# Reading a minibinder interface on an Hpt domain

A histidine, the hallmark of Hpt phosphotransfer domains, sat at one edge of the site on this Hpt domain-containing protein from *Thiospirochaeta perfilievii*. The rest was largely helical surface, mixing acidic, polar and hydrophobic side chains. Every structure and binding outcome here came from computation, not experiment.

Target sequence: MEIMNISAFLEEMDNDYDDVNMIVTEFSESIKIQLQNMLEQLGRGDFTTLSREAHSIKGGARNVMAPRLESAAENLEFAAKDFNQNNIKKSLNNLSEEFLVFNKFITENLYINH

Starting 94-residue minibinder: SSSSAESRELFFRAIKLAARLARQVNPSQRRALRRLFPGLMERAGEIEEAARRRSPDENERAERRLEELVERLEKAKDPEEKLAIIQQIIALYE

The two are predicted to dock like this:
Amino acid sequence: MEIMNISAFLEEMDNDYDDVNMIVTEFSESIKIQLQNMLEQLGRGDFTTLSREAHSIKGGARNVMAPRLESAAENLEFAAKDFNQNNIKKSLNNLSEEFLVFNKFITENLYINH
Amino acid sequence: SSSSAESRELFFRAIKLAARLARQVNPSQRRALRRLFPGLMERAGEIEEAARRRSPDENERAERRLEELVERLEKAKDPEEKLAIIQQIIALYE
């Protein structure tokens, strides 16, 4: 499973590198906020809201052709819907790690932070 | 379907306009935009599923409204107005 199919997303965006760079940048910055929110939701036991945040990340990851990130978000969404606190903690850690992998990949391949 | 493809294209136009807005606003407005952006991305990915749950008439009305909102977003000059329009676009498919 790939980190992100950049060429497929570029083709979807008519090969407009500036648009792709801007969209992926805002997607990445939004996930930082969402991860912080989900840590707070986990701490207070608000698994319903946590599941909605994970669902949102899953949808965004699908749109930017990021199947690893999409899969990690889906696993967290399901764990939250099951109200399984141990699986939520594990899945949230995995999503955070996959986001770091994703963010490093886009920085190195799209020059978003250069 | 072809109608879902048109709505997806309109949502991606909205996503492009929102991403460009982030480069043009102050930090407070940028933070507000980044809180809205996930909803915009989510709705774009859910259009086909949402269309299946709606009647043809409901889908036609939603698409006409989406086109109107995207046109207003493109023409608007005030960042606060653009943020409000983005919020309306997100709400359209709730």

The binder's first two helices formed the interface. Each trial mutated the incumbent, the best design up to that point, and was compared with it.

## Trial 1

R34S was computed to be unfavorable. On binder helix 2, Arg34 had formed salt bridges with target Glu26 and Glu29 and a backbone hydrogen bond with Ser30. Serine only grazed target Ser30 and Ile33. Binder Arg30 picked up Glu26, but apparently could not make up for the loss. The starting design stayed.

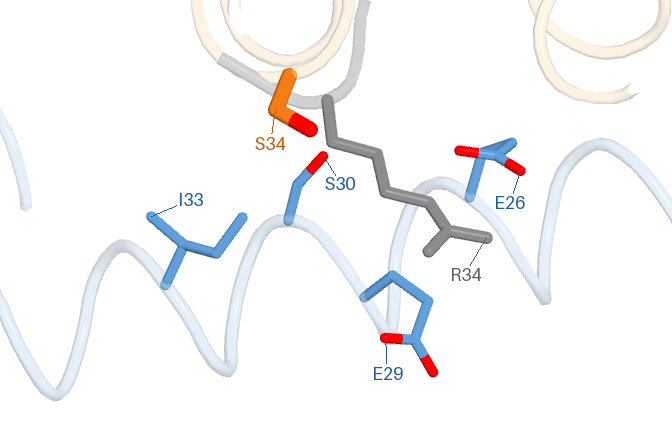
R34S near target Glu26, Glu29 and Ser30, with the old side chain gray, the new one orange and target residues blue. The close-ups each come from a single predicted structure, whose polar contacts are dashed; a bond that most other predictions lack is treated as absent in the text.

## Trial 2

With R34F/F37Y, computed binding went down sharply. Phe34 lay against target Glu26 and Ile33 but could not replace arginine's salt bridges. Tyr37 kept phenylalanine's packing against target Glu26 and Phe27 and hydrogen-bonded to the Ile23 backbone. Losing the positive charge was a likely cause, though the mutations came together. Both were dropped.

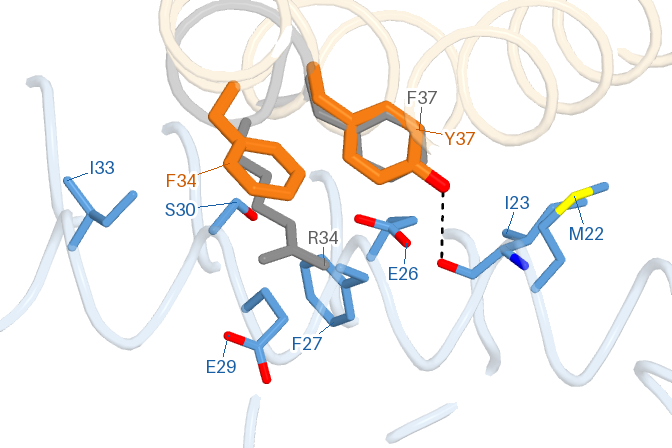
R34F/F37Y beside target Ile23, Glu26, Phe27 and Ile33.

## Trial 3

A22E/R23N was computed to be unfavorable and was set aside. On binder helix 1, Ala22 had rested against target Glu26, so glutamate brought like charges together. Asn23 lost arginine's packing on target Met22, and binder Arg34 lost its bridge to Glu26. Repulsion and lost packing may both have contributed.

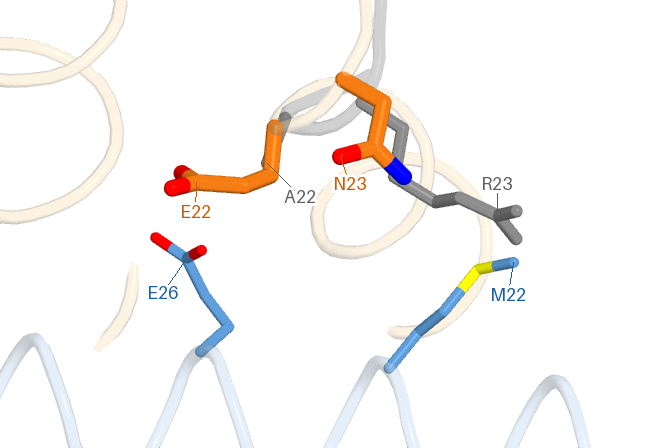
A22E/R23N near target Met22 and Glu26.

## Trial 4

Computed binding went down with R20K/P38I. Lys20 still leaned on target Met22 but lacked arginine's salt bridge to Asp19, which binder Lys16 now engaged. Ile38 added packing on target Phe27 and Ser56 while losing proline's backbone hydrogen bond to Ser56. Neither mutation could be singled out, and neither was kept.

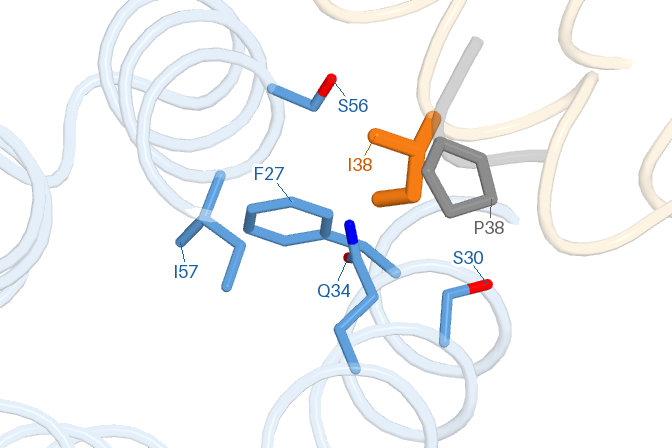
P38I among target Phe27, Ser30, Gln34 and Ser56.

## Trial 5

P38D/E46G was computed to be favorable and became the incumbent. Asp38 traded proline's contacts with target Ser30, Gln34 and Ser56 for a hydrogen bond to Ser30. Gly46 gave up glutamate's hydrogen bond to target His55. Elsewhere, binder Arg8 engaged target Glu12 and Asn63, and binder Lys16 bridged to Asp19. A small polar side chain plausibly suited Ser30, but the gain belonged to the pair.

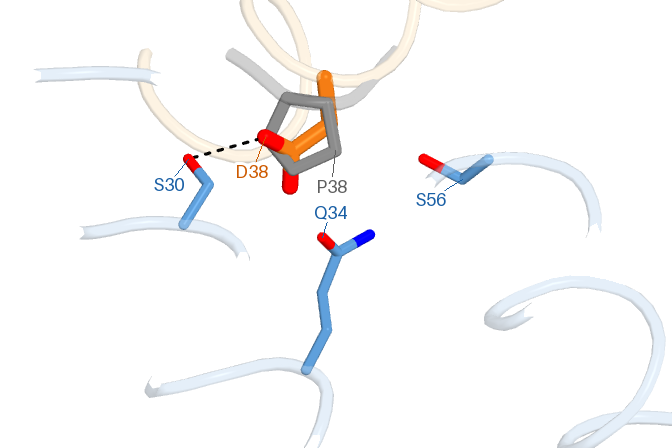
P38D near target Ser30, Gln34 and Ser56.

## Trial 6

I15L sent computed binding down and was discarded. Both isomers packed against target Ile23 from helix 1, and binder Phe12 and Phe37 even gained contacts. The contacts did not explain the decline.

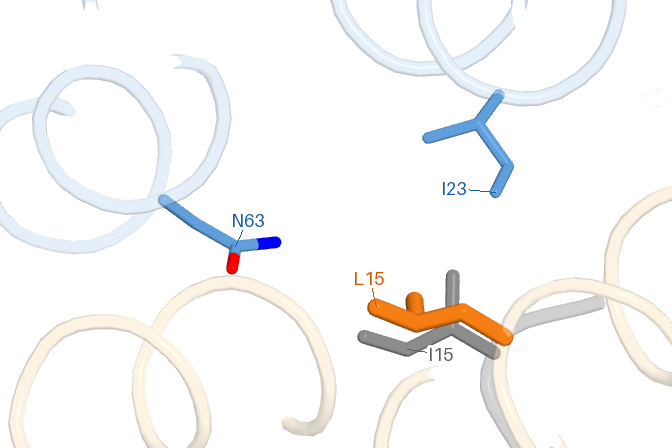
I15L with target Ile23 and Asn63.

## Trial 7

R8S/R30A was computed to be strongly unfavorable. Binder Arg8 had salt-bridged target Glu12 and hydrogen-bonded to Asn63, including its backbone; serine merely brushed Glu12. Ala30 lost the bridge from binder Arg30 to target Glu26. Stripping positive charge from both acidic spots probably explained the drop, and the incumbent stood.

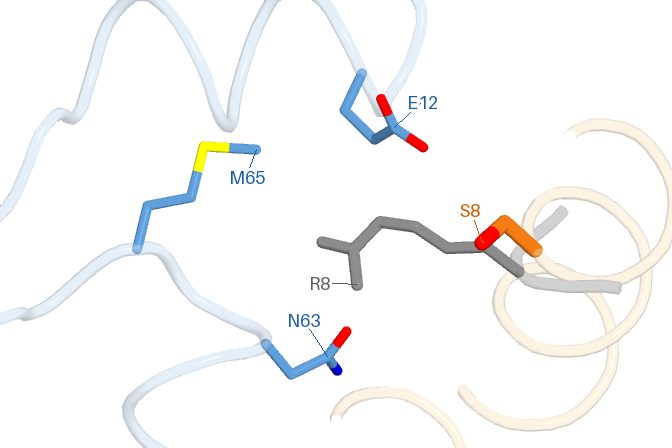
R8S near target Glu12, Asn63 and Met65.

## Trial 8

Computed binding went up with L33W, which was carried forward. Leu33 on binder helix 2 had made no lasting target contact, whereas tryptophan reached Glu26. Its broad ring presumably covered the glutamate's aliphatic stem. The gain came even though binder Lys16 lost its bridge to target Asp19.

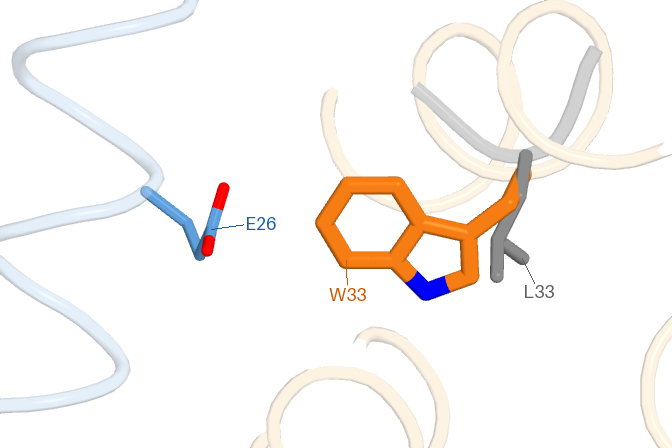
L33W beside target Glu26.

## Trial 9

R20N/E48Q left computed binding about level, so the incumbent stayed. Asn20 remained against target Met22 but lost the salt bridge to Asp19, and Gln48 lost glutamate's bridge to target Arg62. Binder Lys16 resumed pairing with Asp19, perhaps compensating. Neither lost bridge appeared essential in this setting.

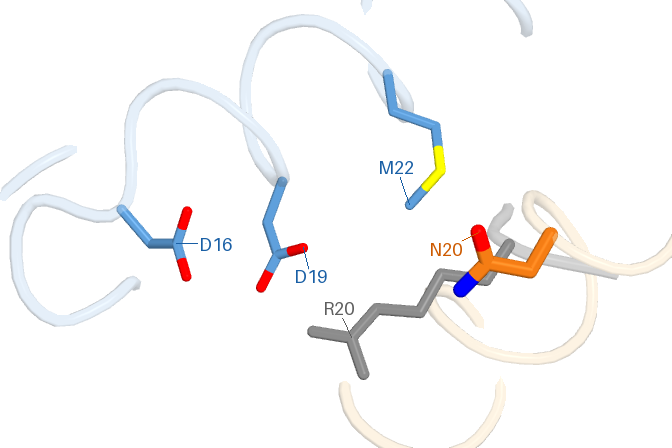
R20N near target Asp16, Asp19 and Met22.

## Trial 10

F12L/D38Y was computed to be unfavorable and was not retained. Leu12 kept phenylalanine's contacts with target Glu12 and Met13 but lost Phe9 and Asn63. Tyr38 exchanged the Ser30 hydrogen bond for one to target Gln34 and spread across Phe27, Ser30, Ser56 and Ile57. Meanwhile, binder Arg34 lost its hydrogen bonds to target Ser30 and the Glu26 backbone, suggesting that the ring disturbed its neighbor.

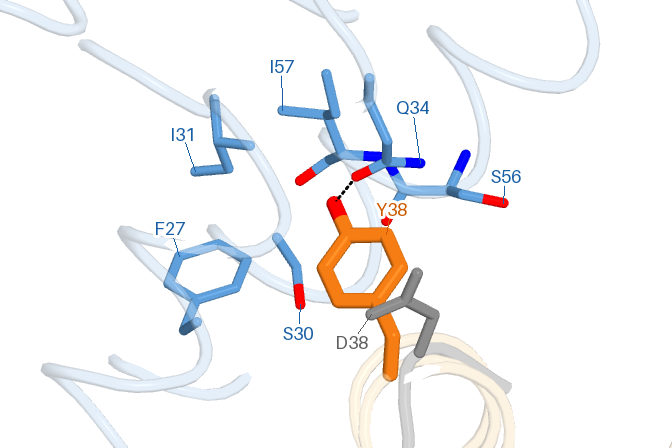
D38Y among target Phe27, Ser30, Gln34, Ser56 and Ile57.

## Trial 11

F12L/A22K raised computed binding and became the incumbent. Leu12 again touched target Glu12 and Met13. Where binder Ala22 had scarcely reached target Glu26, lysine packed against it and formed a salt bridge. That charge match was the likeliest source of the gain, though it was not tested alone. Leucine's presence here also pointed to Tyr38 as the liability in trial 10.

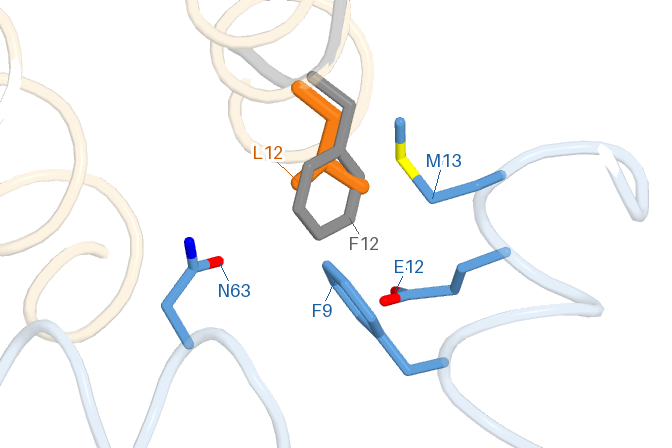
F12L near target Phe9, Glu12, Met13 and Asn63.

## Trial 12

D38N made no real difference to computed binding, and Asp38 stayed. Asparagine preserved the hydrogen bond to target Ser30, implying that a compact polar group mattered more here than negative charge.

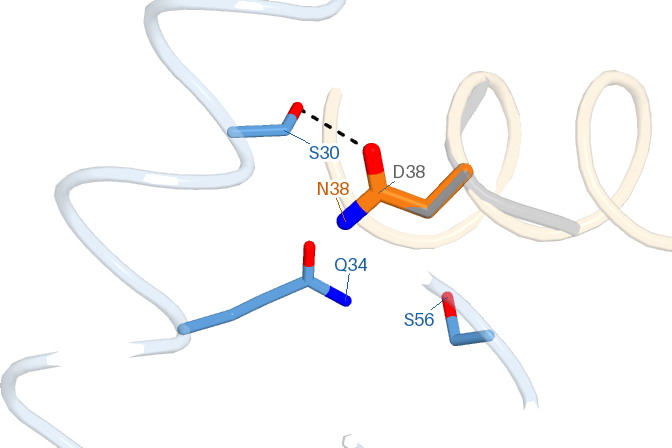
D38N with target Ser30, Gln34 and Ser56.

## Trial 13

For D38N/M41V, computed binding went down. Asn38 again held target Ser30. On binder helix 2, Met41 had reached target Ile23 and Phe27, but the shorter valine touched Gly60 instead. Since D38N alone was neutral, the loss of methionine's hydrophobic reach was the probable cause. The pair was dropped.

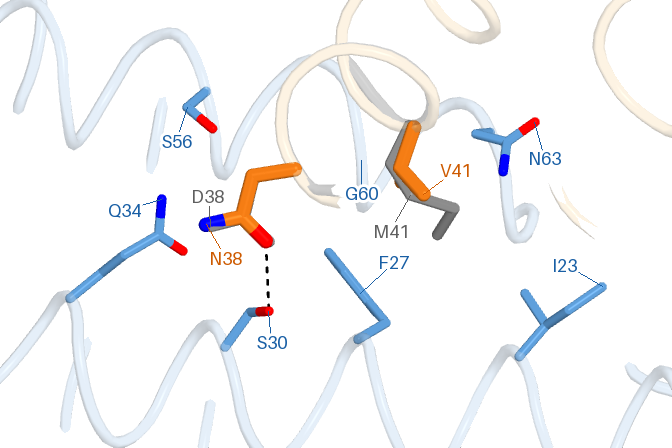
D38N/M41V near target Ile23, Phe27, Ser30 and Gly60.

## Trial 14

A19E/A44N was computed to be unfavorable, leaving the incumbent in place. Binder Glu19 kept alanine's contact with target Met22 but brought negative charge close to Glu26. Asn44 added a hydrogen bond to target Asn63, against which alanine had simply packed. As in trial 3, repulsion at Glu26 was a reasonable but unisolated suspect.

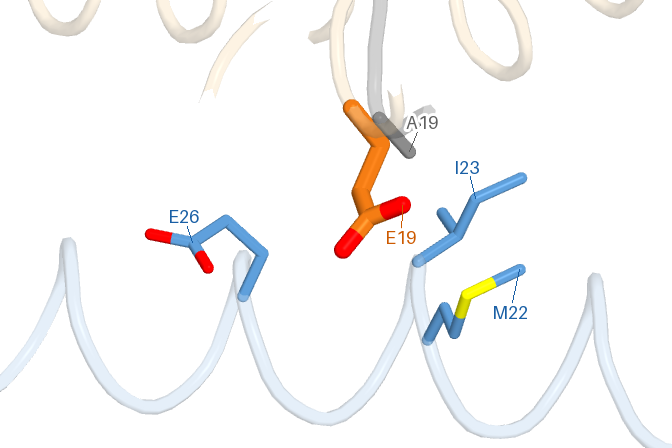
A19E near target Met22, Ile23 and Glu26.

## Trial 15

Computed binding was essentially unchanged by F37Y, and Phe37 stayed. Tyrosine still packed on target Glu26, with a backbone hydrogen bond replacing the packing on Ile23. This tolerance suggested that R34F drove the decline in trial 2, although the background had since changed.

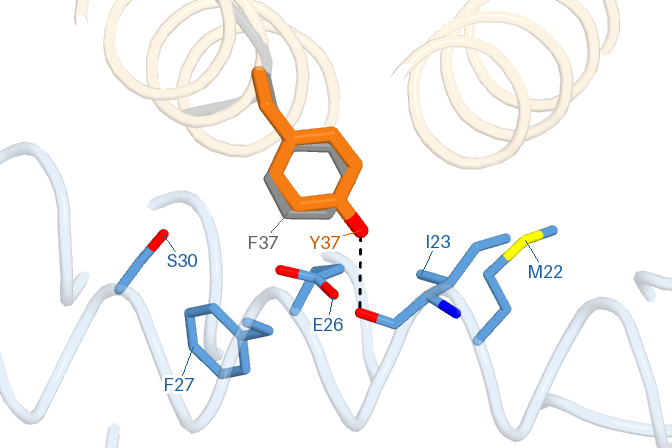
F37Y beside target Ile23, Glu26 and Phe27.

## Trial 16

R8K was computed to be roughly neutral and was not adopted. Lysine kept the salt bridge to target Glu12 but lost arginine's hydrogen bonds to Asn63. The charge pair therefore seemed the more important part of this contact.

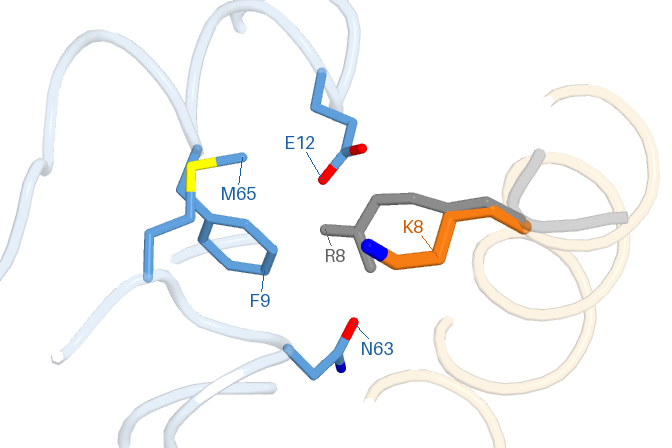
R8K near target Glu12 and Asn63.

## The final design

The best design came from trial 11 and carried F12L/A22K/L33W/P38D/E46G. Its computed binding was far above that of the start, and its interface was predicted with confidence.

Final sequence: SSSSAESRELFLRAIKLAARLKRQVNPSQRRAWRRLFDGLMERAGGIEEAARRRSPDENERAERRLEELVERLEKAKDPEEKLAIIQQIIALYE

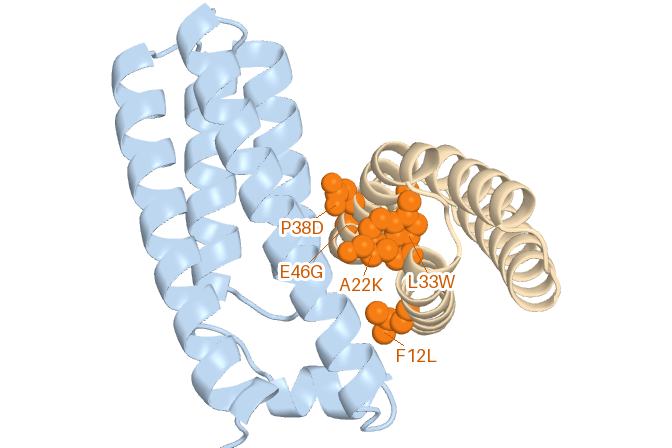
The whole final complex, with the target pale blue, the binder pale orange and side chains that differ from the start as orange spheres.

## What this target wants

The predictions favored surrounding target Glu26 with positive charge and packing: arginine at binder position 34, lysine at 22 and tryptophan at 33. Target Glu12 was best met by a basic residue at position 8, either arginine or lysine.

For the hydrophobic patch around target Ile23 and Phe27, they favored isoleucine at binder position 15, methionine at 41 and phenylalanine or tyrosine at 37. Position 38 suited a small hydrogen-bonding partner for target Ser30, aspartate or asparagine. Leucine was acceptable at 12, and the salt bridges from 20 and 48 looked dispensable.

The predictions argued against removing Arg34 or shortening Met41 to valine. On the evidence of paired mutations, they also disfavored acids at binder positions 19 and 22, bulky side chains at 38, and losing the charges at 8 and 30 together.